# Redesigning a nanobody against UPF0102 protein AUR04nite_35040

The target is UPF0102 protein AUR04nite_35040, from Micrococcaceae.

Target sequence: MSKTEQQLLGDRGEQAATDFLRQRGYTILDRNWRCKSGELDLIVQDAVGRYIGVEVKTRSSKRYGTGFEAVNSAKYRRLQRLMILWGKSHQTYIAQVRIDVVEVYVLVQGGIVIEHLEDVRS

Starting nanobody, numbered sequentially along the chain: EVQLVESGGGLVQPGGSLRLSCAASGSIGSILDTAWYRQAPGKGRELVAGIYGGGIIDYADSVKGRFTISRDNAKNTLYLQMNSLRPEDTAVYYCAFVLPLGPPNVYALYWGQGTLVTVSS

Here is the predicted structure of the unmutated complex.
């Protein structure tokens, strides 16, 4: 897969995750937020006002539903810190950090399958 | 193997009405969320109206009072009644369905190919 094809696949995956979360009733607060410490793919808010950092993983494989691995402990701690930093930069107190993973499977025929793991901690 | 087919678009004068339909075909289980989106030339795709889990219905501010979304679960068909149409409603209208697949936390997102609505005198 060429570098341009990989970029297009990732862009499709991010847009699909955004569309999915919006249809599931989440509000999209930010996309691809960057700071000196790293990057958050999506920051969303649920119907009760909870702030959620979302890690988006895009795959071209048909292997879904295997219970994809949660982020490892180091990645989780980094995402947790990034969420706190995002809150500070937006004058928002985040009482509890919640991290979700959205895995997007872009199928050969163009179909989209989403696996959404809520509140991954380890 | 689910296909969404929109119909009911066309050319209409300002103040007119159209009713869009979106029929889902294929092997379809329970439906979680359904929505109509639209995309005007040179613009991003925007939500028009949605029916979500729990029966919650939401409308974009720009269409409230003019558009009505409804769904016939027996026919797996989503509708959009569009009244008092304005030139700014001109767009390609797409339906979208979110369906659970068998494994927990796994969903399919389906889009239709779109139906063109043109509001012009």
């Amino acid at each position: 897969m060429s570098k341009t094809e990989q970029q297009l696949l990732g862009d499709r995956g991010e847009q699909a995750a955004t569309d999915f979360l919006r249809q599931r009733g989440y509000t999209i607060l930010d996309r691809n937020w960057r700071c000196k410490s790293g990057e958050l793919d999506l920051i969303v808010q649920d119907a009760v006002g909870r702030y959620i950092g979302v890690e988006v993983k895009t795959r071209s494989s048909k292997r879904y539903g295997t219970g994809f691995e949660a982020v490892n402990s180091a990645k989780y701690r980094r995402l947790q810190r990034l969420m706190i930093l995002w809150g500070k930069s937006h004058q928002t107190y985040i009482a509890q950090v919640r991290i979700d993973v959205v895995e997007v499977y872009v199928l050969v025929q163009g179909g989209i399958v989403i696996e959404h793991l809520e509140d991954v901690r380890s | 193997e689910v296909q969404l087919v929109e119909s009911g678009g066309g050319l209409v004068q300002p103040g007119g009405s159209l009713r869009l339909s979106c029929a889902a075909s294929g092997s379809i289980g329970s439906i979680l969320d359904t929505a109509w989106y639209r995309q005007a030339p040179g613009k991003g795709r925007e939500l028009v109206a949605g029916i979500y889990g729990g029966g919650i219905i939401d409308y974009a501010d720009s269409v409230k009072g003019r558009f009505t979304i409804s769904r016939d679960n027996a026919k797996n068909t989503l509708y959009l009644q569009m009244n008092s149409l304005r030139p700014e409603d001109t767009a390609v209208y797409y339906c979208a369905f979110v369906l659970p697949l068998g494994p927990p936390n796994v969903y399919a997102l389906y889009w239709g190919q779109g139906t063109l609505v043109t509001v012009s005198s």

All structures and binding outcomes here are computed predictions, with no experimental measurements behind them.

## Round 1: Y107S

The nanobody's Y107, in CDR3, rests against target F20 and pairs its backbone with that of target I114. The Y107S variant is predicted to lose affinity. It has no reliable docked position. Serine can make the same backbone bonds, so I suspect the missing piece is the ring that covered F20.

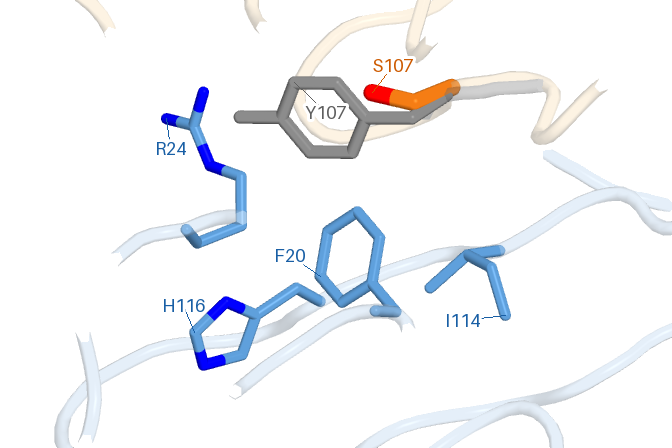
Y107S beside target F20, R24, I114 and H116, with the old side chain gray, the new one orange and target residues blue. In every panel, a dashed line is a polar contact in that particular model; only those that persist from model to model count as bonds in the text.

## Round 2: P103V

P103, also in CDR3, sits against G65 in a target loop. The P103V variant is expected to associate about as readily as the parent sequence, the best design so far, and is not kept. Valine only grazes G65, which suggests that neither close packing here nor proline's rigidity matters much.

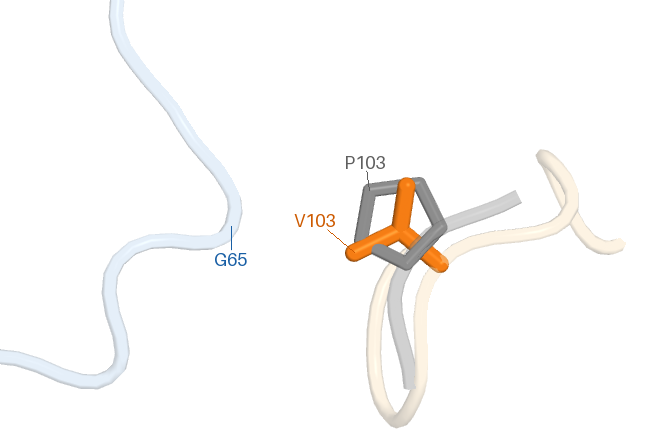
P103V with target G65.

## Round 3: V98I

V98 of CDR3 packs against Q23 on a target helix. With V98I applied, predicted binding stays about the same, so valine remains. Isoleucine reaches target F20 and R24 as well as Q23, and the nanobody's L32 settles against R24. The site apparently has room for another methylene but does not reward it.

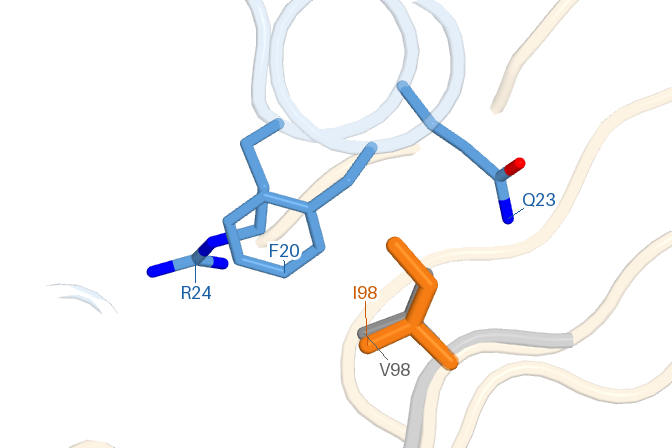
V98I among target F20, Q23 and R24.

## Round 4: L32I

L32, in CDR1, just brushes target R24. The L32I variant roughly keeps its predicted affinity and is not adopted. Isoleucine makes no lasting contact with the target, so the leucine's light touch is probably worth little.

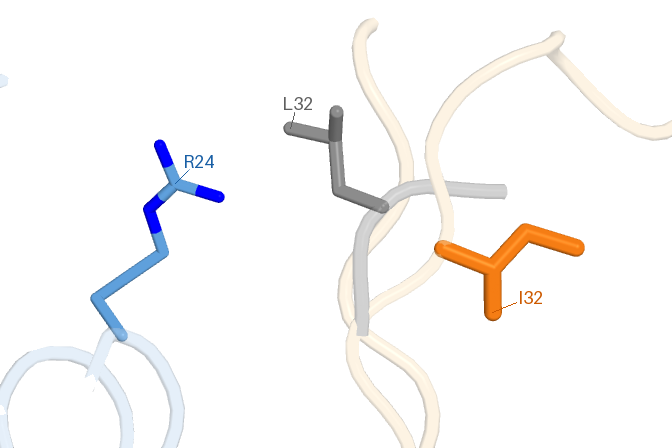
L32I near target R24.

## Round 5: D33Q

Next door in CDR1, D33 forms a salt bridge with target R24. The D33Q variant is predicted to associate far less readily than the parent sequence, and no convincing complex emerges. Glutamine removes the charge and lengthens the side chain. Either could disturb the fit against the helix, and this substitution cannot separate the two.

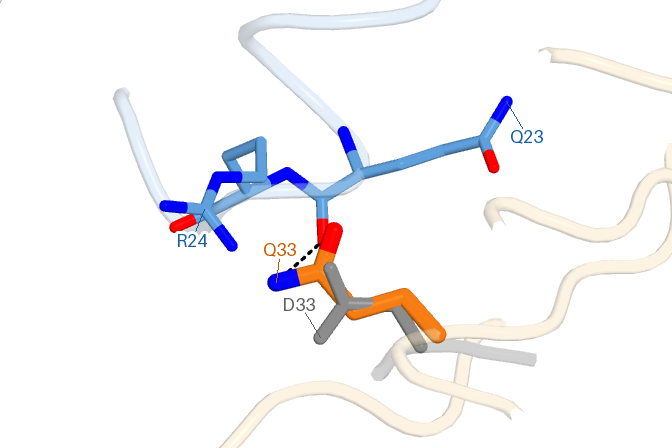
D33Q facing target Q23 and R24.

## Round 6: Y52S, V98N and L101W

Y52 in CDR2 skims target Q23, V98 packs on that same residue, and L101 in CDR3 lies against target Y64 and V113. With all three substitutions applied, modelled binding weakens sharply. The docking is too uncertain to read contacts from. A polar amide at 98 and a bulky indole at 101 could each spoil nonpolar packing, but neither can be singled out, and Y52S may contribute.

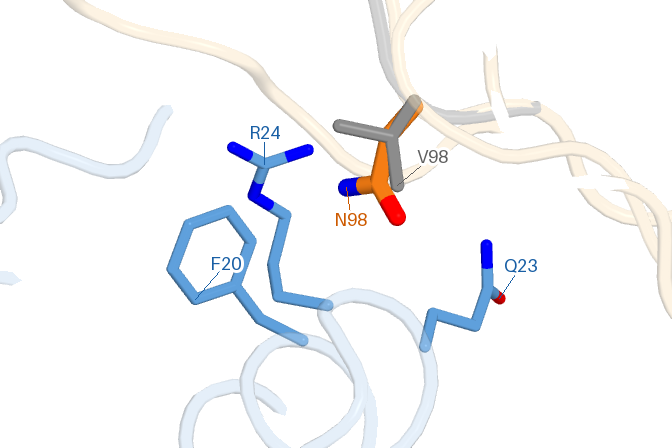
V98N with target F20, Q23 and R24, the variant laid onto the parent's pose.

## Round 7: A108V

A108 lies in the stretch of CDR3 that runs along a target strand, where it has only marginal contact with I112. The A108V variant gains predicted affinity and becomes the parent sequence.

Valine packs against target G111, whose lack of a side chain leaves room for a close approach. Its β-branching also favors an extended backbone, which may steady the flanking pairings of nanobody Y107 with target I114 and nanobody L109 with target I112.

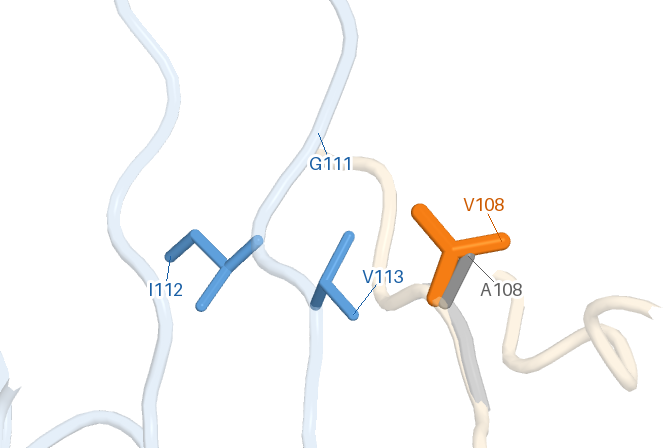
A108V alongside target G111, I112 and V113.

## Round 8: D33N, Y52S and Y107M

In the new parent, D33 packs on target Q23 and bridges to R24, Y52 skims Q23, and Y107 covers F20 while pairing with I114. The triple variant is expected to associate less readily than the parent sequence and is dropped.

The nanobody shifts on the target. Its N33 hydrogen-bonds to target Y64, S52 loses contact, and framework W111 meets target E115. M107 pairs with the backbone of target I112 and I114 and packs on V113, leaving F20. Losing the ring and the salt bridge may loosen the hold on the helix, though the individual effects are unresolved.

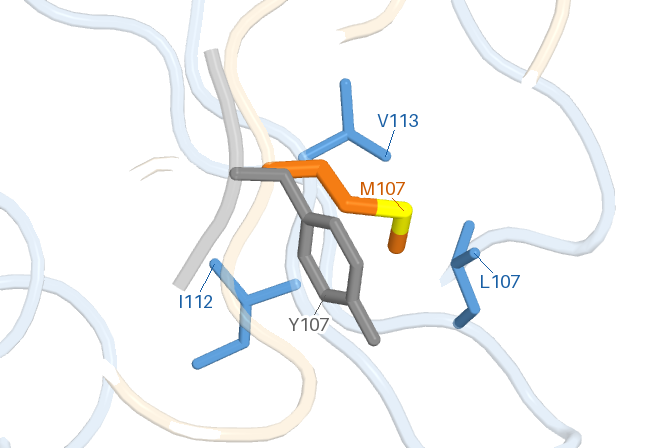
Y107M with target L107, I112 and V113, the old binder laid onto the new pose.

## Round 9: L101M

The nanobody's L101 lies on the hydrophobic patch formed by target Y64 and V113. When L101M is applied, computed binding is essentially unchanged, and leucine stays. Methionine touches the same residues, so the patch seems content with either medium-sized nonpolar side chain.

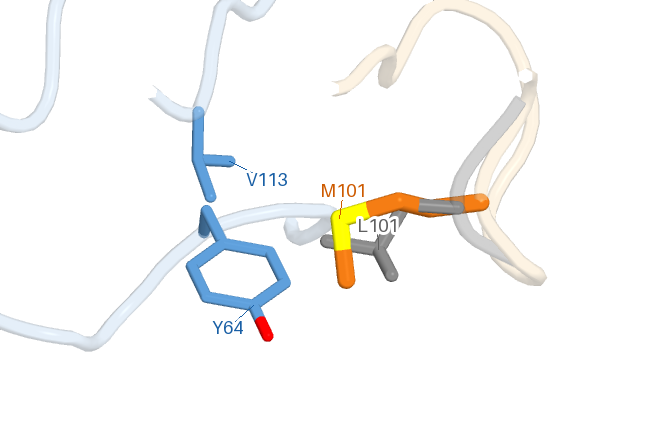
L101M against target Y64 and V113.

## Round 10: V98D

Here V98, the CDR3 residue packed against target Q23, becomes aspartate. The V98D variant suffers a large predicted loss of affinity. It finds no dependable binding position. Although target R24 is nearby, the likely cost is stripping water from a carboxylate in a site that accommodates valine or isoleucine. That also makes V98N a plausible culprit in round 6.

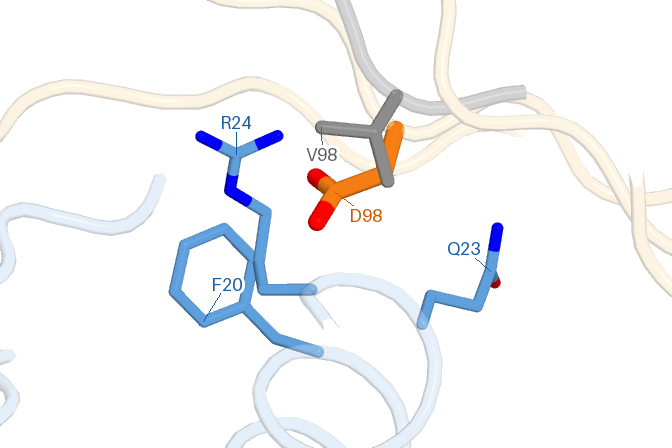
V98D with target F20, Q23 and R24, the variant laid onto the parent's pose.

## Round 11: L32F, A35S and Y52F

All three nanobody residues touch the helix lightly, L32 at target R24, and A35 and Y52 at Q23. The combined variant is predicted to associate much less readily than the parent sequence, and it cannot be placed with confidence. Such faint original contacts do not explain so large a loss, and no single substitution can be blamed.

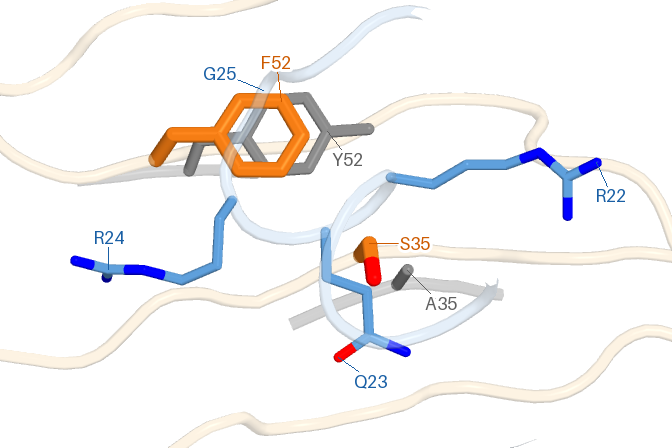
Y52F and A35S near target R22, Q23, R24 and G25.

## Round 12: D33N

D33, which packs on target Q23 and pairs with the charge of R24, now changes alone to asparagine. With D33N applied, modelled binding becomes far weaker.

N33 still packs on Q23 and hydrogen-bonds to its backbone, but the salt bridge is gone. Elsewhere, nanobody Y37 meets target D19, Y107 hydrogen-bonds to target R24, and L109 touches target A16, without making up the loss. Asparagine is about the size of aspartate, so in this setting the charge seems to be what an amide fails to replace.

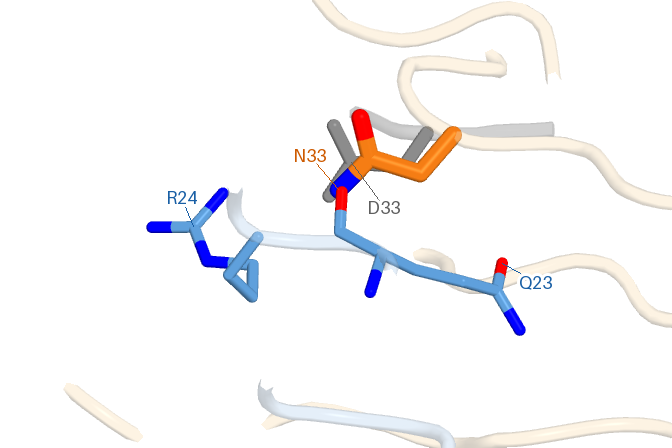
D33N facing target Q23 and R24.

## Round 13: Y52T

Y52 carries a large ring in CDR2 yet makes only glancing contact with target Q23. The Y52T variant is predicted to gain affinity and becomes the parent sequence, with A108V retained.

Threonine itself only brushes target Q23, R24 and G25, and the firmer gains lie elsewhere. The backbone of nanobody D33 hydrogen-bonds to target Q23, framework Y37 bonds to the backbone of target D19, and Y107 packs on target R24. Removing the ring may let the helix seat more closely. Serine here has appeared only alongside other substitutions, so whether smallness alone suffices remains open.

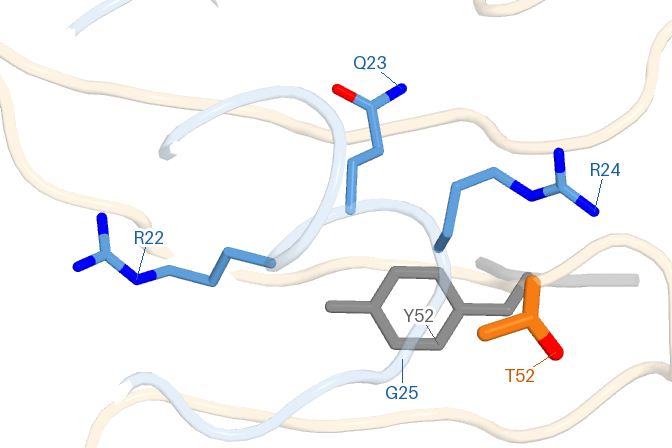
Y52T near target R22, Q23, R24 and G25.

## Round 14: T52S, L109I and Y110T

T52 lightly touches the end of the target helix. In CDR3, L109 pairs its backbone with target I112, and Y110 lies over target G110 and G111. The variant carrying all three substitutions is expected to associate less readily than the parent sequence and is set aside.

The nanobody adopts a different pose, with S52 and T110 out of steady contact. I109 now pairs with target I114 and packs on Y64, V113 and E115, so the strand register has slipped. The ring of Y110 may help hold that register, but it is not tested alone.

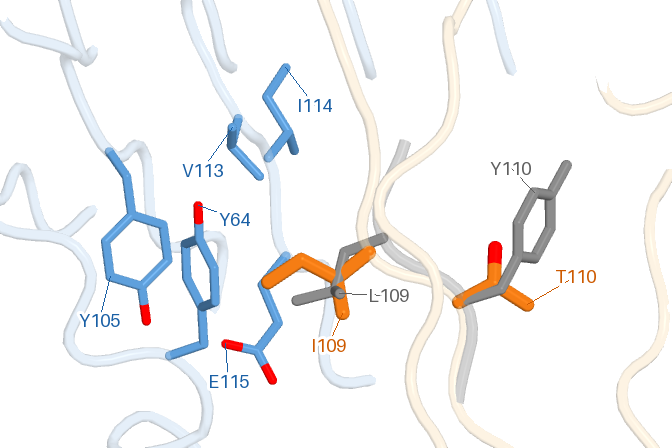
L109I and Y110T with target Y64, Y105, V113, I114 and E115, the old binder laid onto the new pose.

## Round 15: L32K, D33S and P100S

L32 grazes target R24, and P100 in CDR3 has no lasting target contact. D33 packs on target Q23 and R24, bonds to Q23 through its backbone and forms the salt bridge to R24. With these substitutions applied, predicted binding strengthens, and all three are kept.

K32 still only grazes R24, and S100 stays clear of the target. S33 gives up the salt bridge but keeps the backbone bond, and adds hydrogen bonds to both the side chain and backbone of Q23. The salt bridge is therefore dispensable in this background. A short hydroxyl may fit against Q23 in a way the amides could not, perhaps helped by T52, though D33S cannot take the credit alone.

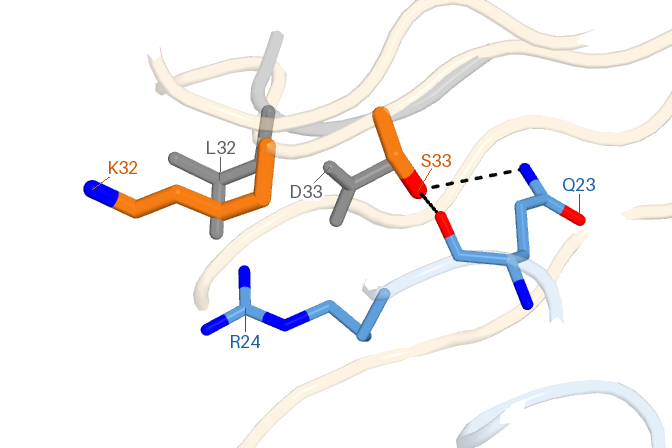
D33S and L32K beside target Q23 and R24.

## The resulting design

The best design carries L32K, D33S, Y52T, P100S and A108V. It is predicted to bind far better than the starting nanobody, with a confidently modelled interface.

Final sequence: EVQLVESGGGLVQPGGSLRLSCAASGSIGSIKSTAWYRQAPGKGRELVAGITGGGIIDYADSVKGRFTISRDNAKNTLYLQMNSLRPEDTAVYYCAFVLSLGPPNVYVLYWGQGTLVTVSS

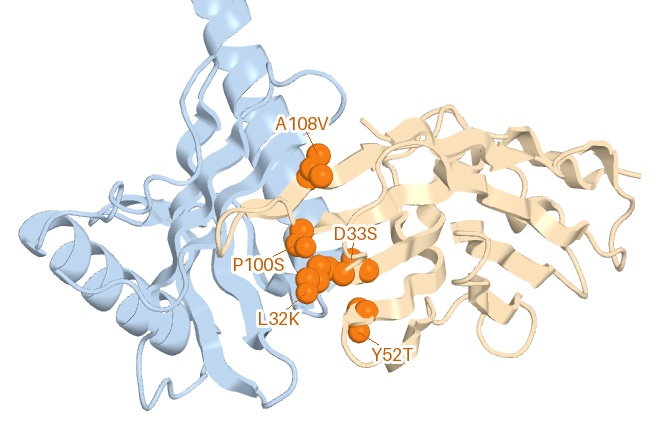
The whole final complex, with the target pale blue, the nanobody pale orange and side chains that differ from the start as orange spheres.

## What this target wants from a binder

The predictions favor a binder that holds a helix and a strand together. On the helix, target Q23 is central, hydrogen-bonded by nanobody S33, Y37 and the A96 backbone, and packed by A35 and V98. The framework helps too, with R45 forming a salt bridge to target D19, W111 packing on D19, and L47 on target R22. Along the strand, nanobody N105, Y107 and L109 pair with the backbone of target H116, I114 and I112.

The favored side chains on the nanobody are tyrosine at 107 to cover target F20 and reach R24, valine at 108 against target G111, valine or isoleucine at 98, and leucine or methionine at 101 for target Y64 and V113. Threonine is preferred to tyrosine at 52. Position 33 does well with aspartate or, in the final combination, serine, while 32 and 103 tolerate modest changes.

The predictions argue against an amide at 33, a carboxylate at 98 and serine at 107. They also suggest caution with combinations that move CDR3 out of register along the target strand.